The target is the tRNA(fMet)-specific endonuclease VapC.

Target sequence: MIYVLDTHVLIWYFIGSKRLKRKLREKIEEVRNAGGRLLVPTIVLAEALAIAEKGKVKFDFQDMYQLIKNESEFEIISFSPEILEEVLHTQIPEIHDRIIVATAKFYKAWILTKDKIIRESGEVEKL

Starting nanobody, numbered sequentially along the chain: QVQLQESGGGLVQPGGSLRLSCAASGTFSEYAILGWYRQAPGKERELVASIFSGGITHYAESVEGRFTISRDNVKNTLYLQMNSLKPEDTAMYYCRDFTSMSWGQGTQVTVSS

The predicted pose of the binder on its target:
Amino acid sequence: MIYVLDTHVLIWYFIGSKRLKRKLREKIEEVRNAGGRLLVPTIVLAEALAIAEKGKVKFDFQDMYQLIKNESEFEIISFSPEILEEVLHTQIPEIHDRIIVATAKFYKAWILTKDKIIRESGEVEKL
Amino acid sequence: QVQLQESGGGLVQPGGSLRLSCAASGTFSEYAILGWYRQAPGKERELVASIFSGGITHYAESVEGRFTISRDNVKNTLYLQMNSLKPEDTAMYYCRDFTSMSWGQGTQVTVSS
Repeated sequence: MIYVLDTHVLIWYFIGSKRLKRKLREKIEEVRNAGGRLLVPTIVLAEALAIAEKGKVKFDFQDMYQLIKNESEFEIISFSPEILEEVLHTQIPEIHDRIIVATAKFYKAWILTKDKIIRESGEVEKL
Repeated sequence: QVQLQESGGGLVQPGGSLRLSCAASGTFSEYAILGWYRQAPGKERELVASIFSGGITHYAESVEGRFTISRDNVKNTLYLQMNSLKPEDTAMYYCRDFTSMSWGQGTQVTVSS
């Protein structure tokens, strides 16, 4: 059970936001209880840092980052040349989303996202 | 915004037990991630234990099997049961509400003979 988190799903999970739909939150908890894998691409962490610095969503990035590093179900995934090869074959307009989707394709993972463009793309399994 | 107040610290002998409490001024979100941190003199604050909305808990390796984090949503309180205390557990203990940028004031735990 391998899932990739997009940026807003990650943030909303950690801050307990009601914007994270119950189905997505329950899936994250189910994966964690079963000892599954929640992949966090470094591009997602970079976007989360930018969001925290701009202050539009109030949260402590360092606390979130420490929890991710200390929880075995979360795995930080670097943007590698192998994933870049997958990006070349991924049909998503926005480059950050494209990298996230390509990461999911590379790992044969589902993606946890509310993004309609990603969900409608047919590029990757989604919840 | 939730304000947090830690209590339950004190002086205890090695092998002893303490129960820390974290009372909130408001209601914790049902989705809140709550945690306990500690900071020994001259050290960085470290995560000791956390509890997620689904009941999933995590413990630092140094306290695994000795400490238990729990929450009571009716009383709006977070707890840390600390058993088999060691001198290296001596620190100021803080509770943390991850749903906002809330911190508590801390409660001192001192483990010494």

All structures and binding effects here are computed predictions, not measurements.

## Candidate 1

Problem: Will VapC be bound less tightly after p.Tyr31Gln in the binder's CDR1?

Solution: Yes, less tightly, by prediction. Tyr31 rests against target Gly16 and Arg25, whereas the glutamine variant cannot be placed reliably, suggesting that the ring matters. The starting design remains the template, the best design so far and the basis for the next mutation.

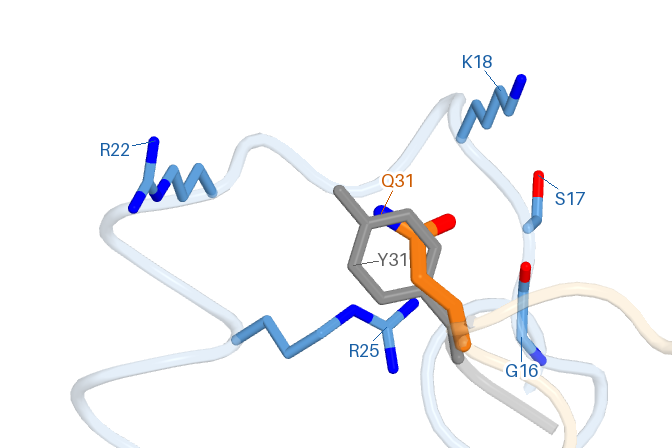
The p.Tyr31Gln site, with the old side chain gray, the new one orange and target residues, including Gly16 and Arg25, blue. The close-ups each come from a single predicted structure, whose polar contacts are dashed; the text follows the consensus of the predictions, so the two can differ.

## Candidate 2

Problem: Explain whether p.Thr99Ile in CDR3 raises or lowers affinity compared with the template.

Solution: Neither; predicted affinity is about the same. Both side chains touch target Ile15, and the extra hydrophobicity brings no evident benefit. The template stays.

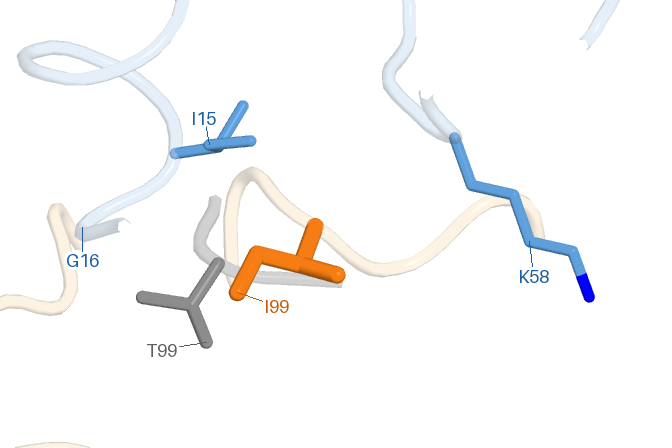
The p.Thr99Ile site with target Ile15, Gly16 and Lys58.

## Candidate 3

Problem: Predict the consequence of p.Phe52Leu in CDR2 for target engagement.

Solution: Probably weaker engagement. Phe52 lies against target Tyr13, Phe14, Arg32 and Glu71, while leucine yields no dependable complex. A smaller, nonaromatic side chain may not span this patch.

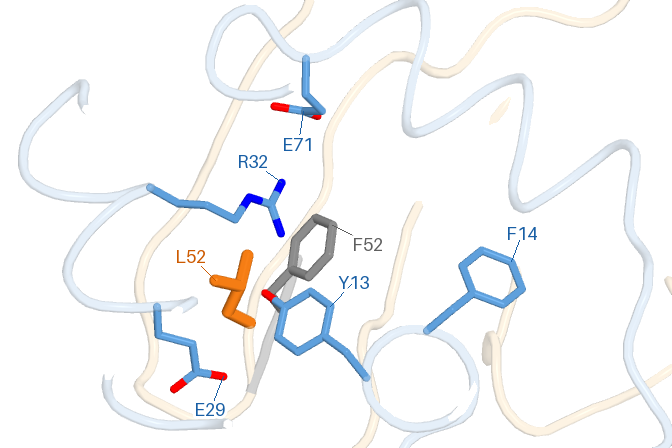
The p.Phe52Leu site with target Tyr13, Phe14, Arg32 and Glu71.

## Candidate 4

Problem: Will VapC be bound less tightly after p.Ile56Tyr in CDR2?

Solution: Yes, weaker binding is predicted. Ile56 fits against target Arg32 and Asn33. With tyrosine the binder's placement is uncertain, perhaps because the ring is too bulky.

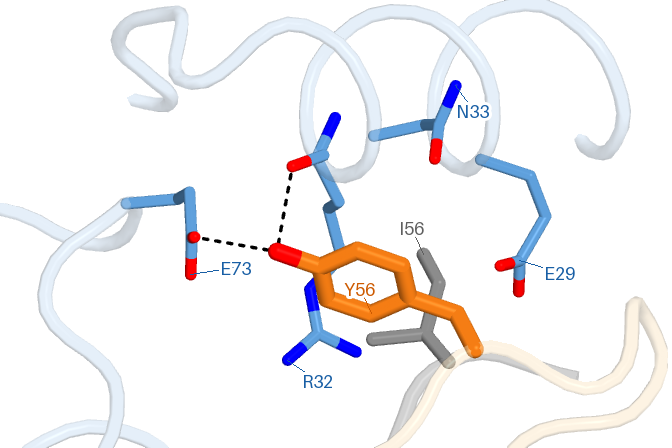
The p.Ile56Tyr site with target Arg32 and Asn33.

## Candidate 5

Problem: Explain whether the CDR3 variant p.Phe98Thr gains or loses affinity.

Solution: Neither; computed affinity is roughly conserved. Phe98 contacts target Asp63 and Leu67, whereas threonine touches target Phe14 and hydrogen-bonds to its backbone. The new contacts may offset the lost ones, and the template keeps phenylalanine.

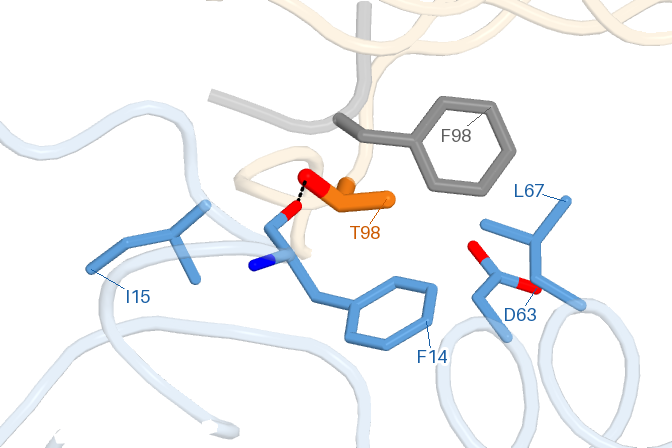
The p.Phe98Thr site with target Phe14, Asp63 and Leu67.

## Candidate 6

Problem: Predict the consequence of p.His58Arg in CDR2 for engagement.

Solution: Probably stronger engagement. Histidine hydrogen-bonds to target Glu71 and the Asn70 backbone. Arginine forms salt bridges with target Glu71 and Glu73, which seem to outweigh repulsion from nearby target Arg32.

Elsewhere, binder Ser29 gains a hydrogen bond to target Gly16, as do binder Ser53 and Gly54 to target Glu29, while binder Phe52 leaves target Phe14. This becomes the template.

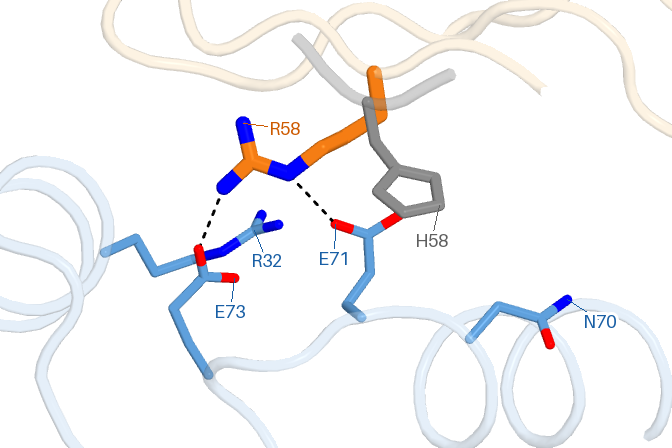
The p.His58Arg site with target Arg32, Glu71 and Glu73.

## Candidate 7

Problem: Will VapC be bound less tightly after p.Arg96Gly in CDR3?

Solution: Yes, far less tightly in the prediction. Arg96 forms salt bridges with target Asp60 and Asp63. Glycine offers these acids no countercharge, which may explain why no credible complex emerges.

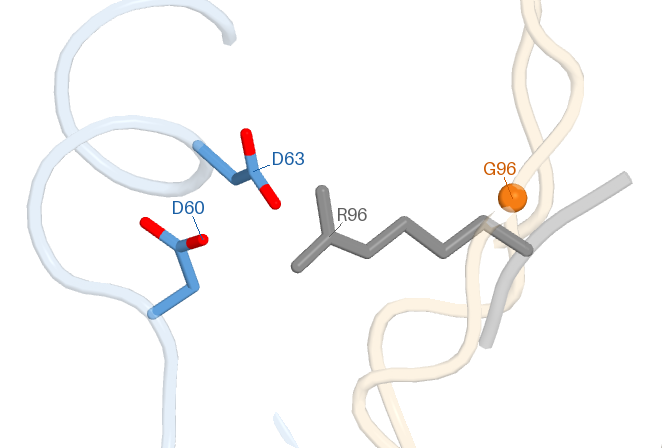
The p.Arg96Gly site with target Asp60 and Asp63.

## Candidate 8

Problem: Explain whether the CDR1 variant p.Ile33Thr gains or loses affinity.

Solution: It gains predicted affinity. Isoleucine leans on target Tyr13 and Phe14. Threonine instead hydrogen-bonds to the Phe14 backbone through both its hydroxyl and its own backbone, and binder Phe52 regains contact with Phe14. A small polar residue apparently suits this accessible main chain. The mutation joins the template.

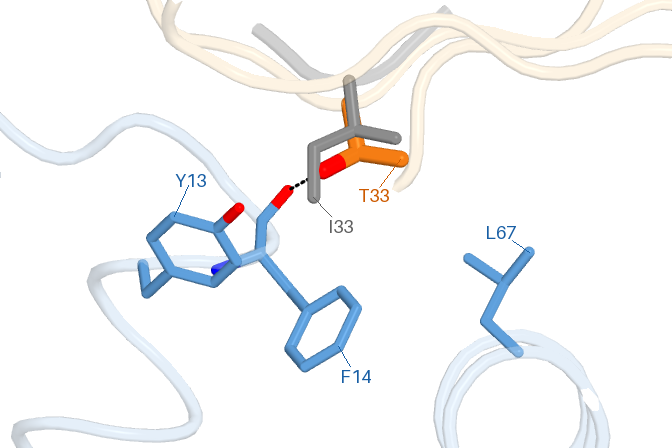
The p.Ile33Thr site with target Tyr13 and Phe14.

## Candidate 9

Problem: Predict the consequence of p.Arg96Thr for engagement.

Solution: Probably much weaker engagement. Threonine cannot reproduce the salt bridges to target Asp60 and Asp63, and the variant has no reliable placement. Since glycine fares similarly, arginine's charge and reach likely matter.

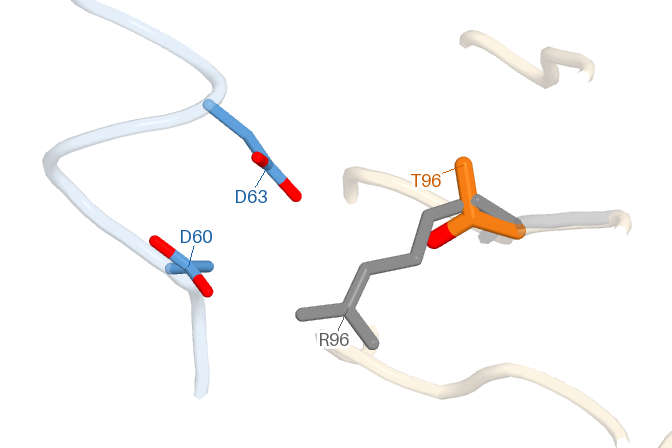
The p.Arg96Thr variant laid onto the template's pose, with target Asp60 and Asp63.

## Candidate 10

Problem: Will VapC be bound less tightly after p.Gly54Phe in CDR2 with p.Met101Arg in CDR3?

Solution: Yes, far weaker binding is expected. In the template, the Gly54 backbone hydrogen-bonds to target Glu29, and Met101 touches target Phe59. The variant gives no trustworthy structure, and neither mutation can be blamed alone.

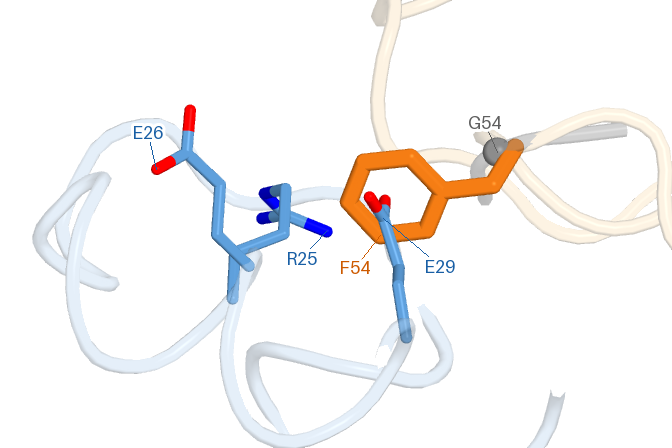
The p.Gly54Phe site, with the variant laid onto the template's pose beside target Arg25, Glu26 and Glu29.

## Candidate 11

Problem: Explain whether the p.Tyr31Lys variant gains or loses affinity.

Solution: It loses predicted affinity. Lysine keeps tyrosine's contact with target Arg25 but not with Gly16, so a slender chain seems a poor substitute for the broad ring.

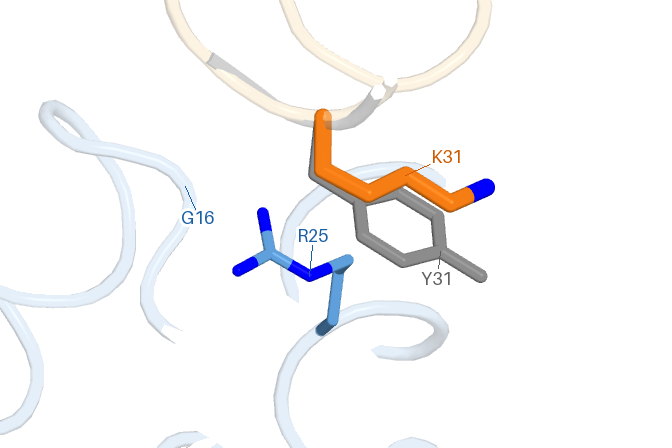
The p.Tyr31Lys site with target Gly16 and Arg25.

## Candidate 12

Problem: Predict the joint consequence of p.Ser50Pro in CDR2 and p.Thr99Gln in CDR3.

Solution: Probably stronger engagement. Serine only grazes target Leu67, whereas proline settles against it and binder Leu47 loses that contact. Gln99 touches target Ile15, as threonine does. Better nonpolar packing is plausible, but the mutations' contributions cannot be separated. Both enter the template.

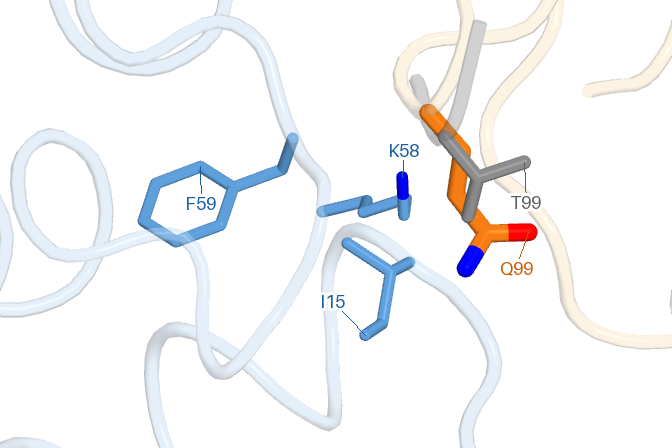
The p.Thr99Gln site with target Ile15, Lys58 and Phe59.

## Candidate 13

Problem: Will VapC be bound less tightly after p.Phe52Leu with p.Ser53Leu?

Solution: Yes, much less tightly, by prediction. Phe52 now contacts target Phe14, Arg32, Leu67 and Glu71, while binder Ser53 touches target Tyr13 and hydrogen-bonds to Glu29. The leucines supply neither ring nor hydroxyl, and no clear binding arrangement emerges. Candidate 3 implicates the ring, but the serine's share is unknown.

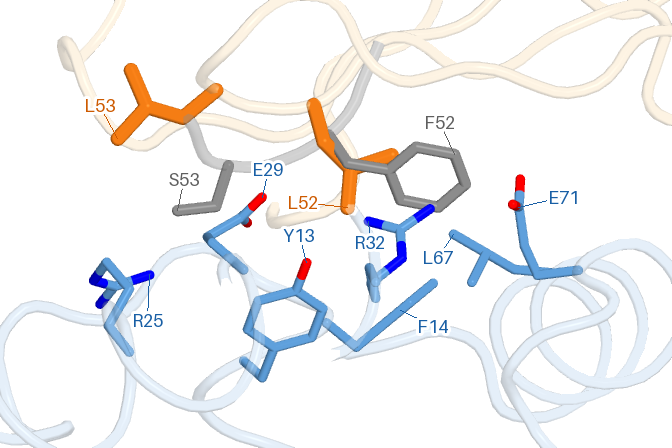
The p.Phe52Leu and p.Ser53Leu sites with target Tyr13, Phe14, Glu29 and Arg32.

## Candidate 14

Problem: Explain whether the p.Tyr31Arg variant gains or loses affinity.

Solution: It loses computed affinity. Arginine gives up target Gly16 and, though still touching target Arg25, brings like charges together. Repulsion may contribute, but neutral glutamine also fares worse, so ring loss is the likelier common cause.

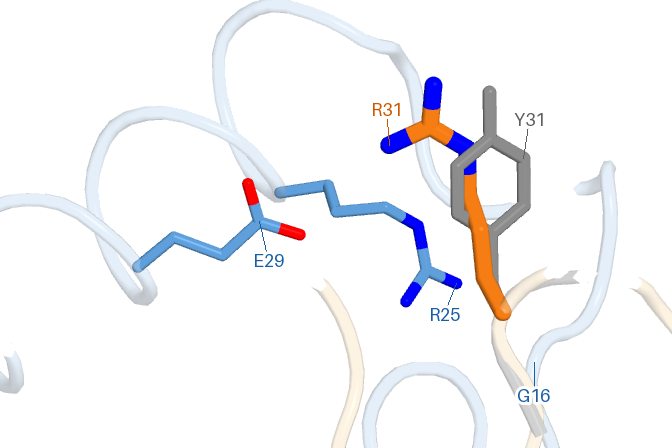
The p.Tyr31Arg site with target Gly16, Arg25 and Glu29.

## Candidate 15

Problem: Predict the consequence of p.Ile56Ser for engagement.

Solution: Probably weaker engagement. Serine trades packing against target Arg32 and Asn33 for a hydrogen bond to Glu29. The binder shifts, rearranging its CDR1 contacts. With tyrosine also disfavored, this position seems to prefer a medium-sized hydrophobic residue.

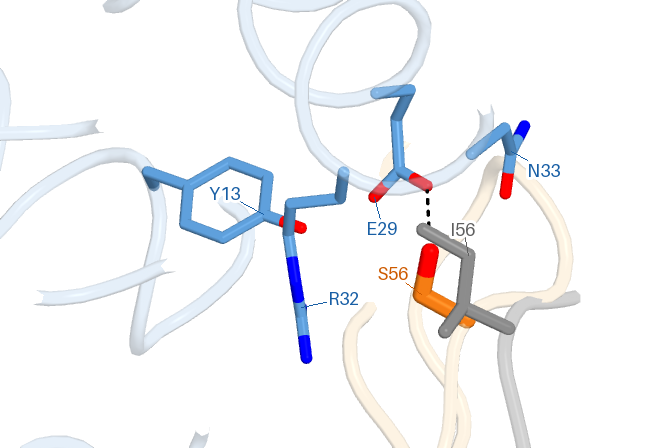
The p.Ile56Ser site with target Glu29, Arg32 and Asn33.

## Candidate 16

Problem: Will VapC be bound less tightly after p.Ser29Leu in CDR1?

Solution: Yes, modelled binding is weaker. Serine hydrogen-bonds to the backbone of target Gly16, while leucine finds no lasting partner. Binder Tyr31 picks up target Ser17 and Lys18, but binder Phe52 loses target Arg32 and Glu71, so the cost may be partly indirect.

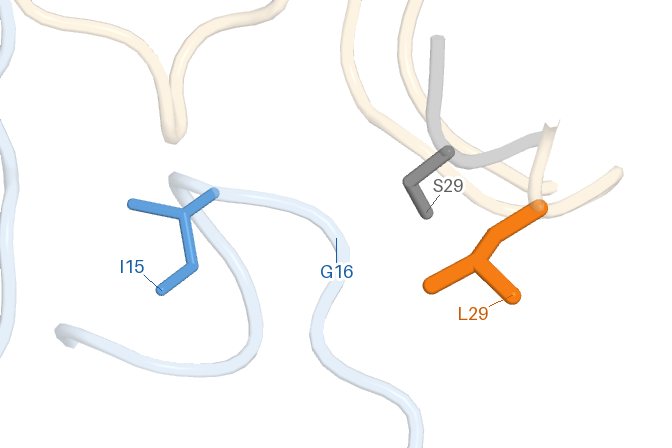
The p.Ser29Leu site with target Ile15 and Gly16.

## Candidate 17

Problem: Explain whether the p.Phe98Trp variant gains or loses affinity.

Solution: It is predicted to gain affinity. Phenylalanine contacts target Asp63 and Leu67 and shares a backbone hydrogen bond with Asp60. Tryptophan instead spans target Phe14 and Asp63, its larger ring perhaps filling the space better.

Binder framework residue Tyr37 gains a hydrogen bond to target Asp63, and binder Thr33 now touches target Ile15, although CDR1 loses contacts with target Gly16 and the Phe14 backbone. This becomes the template.

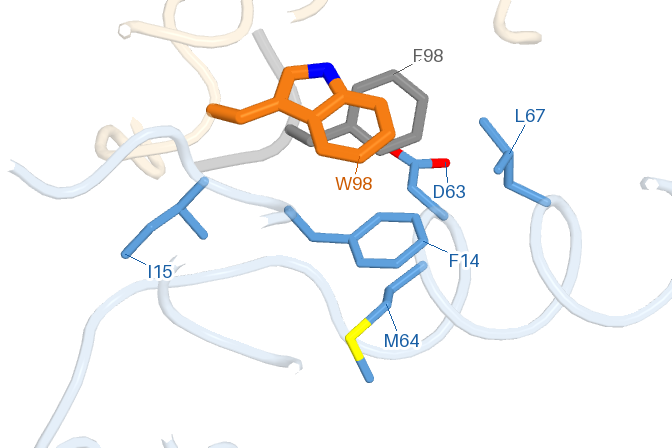
The p.Phe98Trp site with target Phe14, Asp63 and Leu67.

## Candidate 18

Problem: Predict the joint consequence of p.Thr33Leu and p.Ser53Asn.

Solution: Probably far weaker engagement. Thr33 hydrogen-bonds to the target backbone at Phe14 and Ile15, and binder Ser53 to target Glu29. The variant cannot be positioned with confidence. Larger side chains may disrupt these bonds, though either mutation could be responsible.

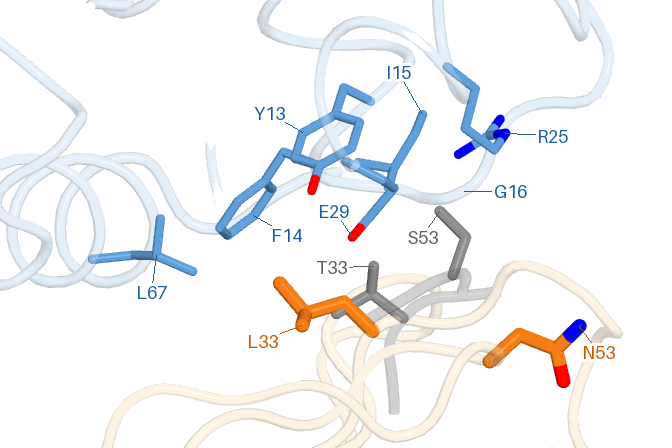
The p.Thr33Leu and p.Ser53Asn sites with target Phe14, Ile15 and Glu29.

## Candidate 19

Problem: Will VapC be bound less tightly after p.Met101Gly?

Solution: No, more tightly, by prediction. Methionine lies against target Lys58 and Phe59, while glycine merely brushes Lys58. Binder Gln99 exchanges packing for a backbone hydrogen bond with target Ile15, binder Pro50 regains target Leu67, and binder Arg96 loses its bridge to target Asp63. These contacts do not clearly explain the gain, though glycine may let CDR3 settle differently. The mutation is kept.

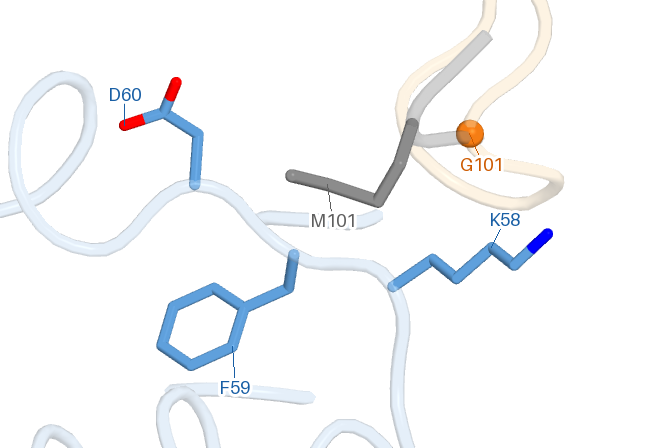
The p.Met101Gly site with target Lys58, Phe59 and Asp60.

## What the predictions favor

Candidate 19 is the best design overall, with a confidently modelled interface and far better predicted binding than the start. It carries p.Ile33Thr, p.Ser50Pro, p.His58Arg, p.Phe98Trp, p.Thr99Gln and p.Met101Gly.

Final sequence: QVQLQESGGGLVQPGGSLRLSCAASGTFSEYATLGWYRQAPGKERELVAPIFSGGITRYAESVEGRFTISRDNVKNTLYLQMNSLKPEDTAMYYCRDWQSGSWGQGTQVTVSS

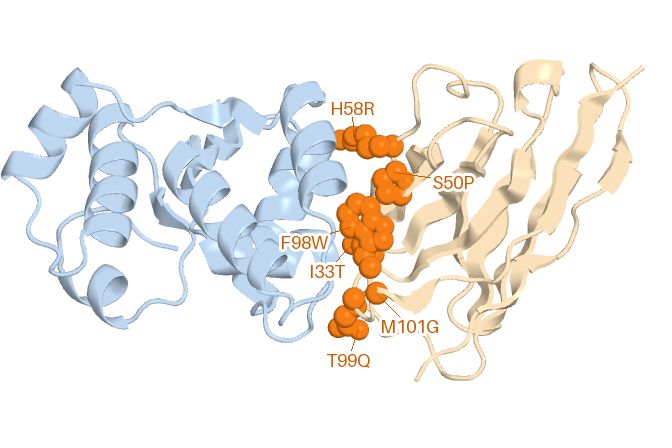
The final complex, with VapC pale blue, the binder pale orange and side chains that differ from the start as orange spheres.

The predictions favor arginines facing VapC's acidic patches: binder Arg58 at target Glu71 and Glu73, and binder Arg96 at target Asp60. They also favor aromatic rings, with binder Tyr31 against target Gly16 and Arg25, and binder Phe52 and Trp98 around target Phe14 and Leu67.

Small residues supply hydrogen bonds, from binder Thr33 to the target backbone and from binder Ser53 and Gly54 to target Glu29, although the latter pair is only mutated alongside other positions. In the binder, isoleucine suits position 56, glycine suits 101, and Pro50 and Gln99 are supported as a pair.

The binder changes to avoid, on these predictions, are removing the charge at 96, losing the rings at 31 or 52, putting leucine at 29, and making 56 either bulky or small and polar.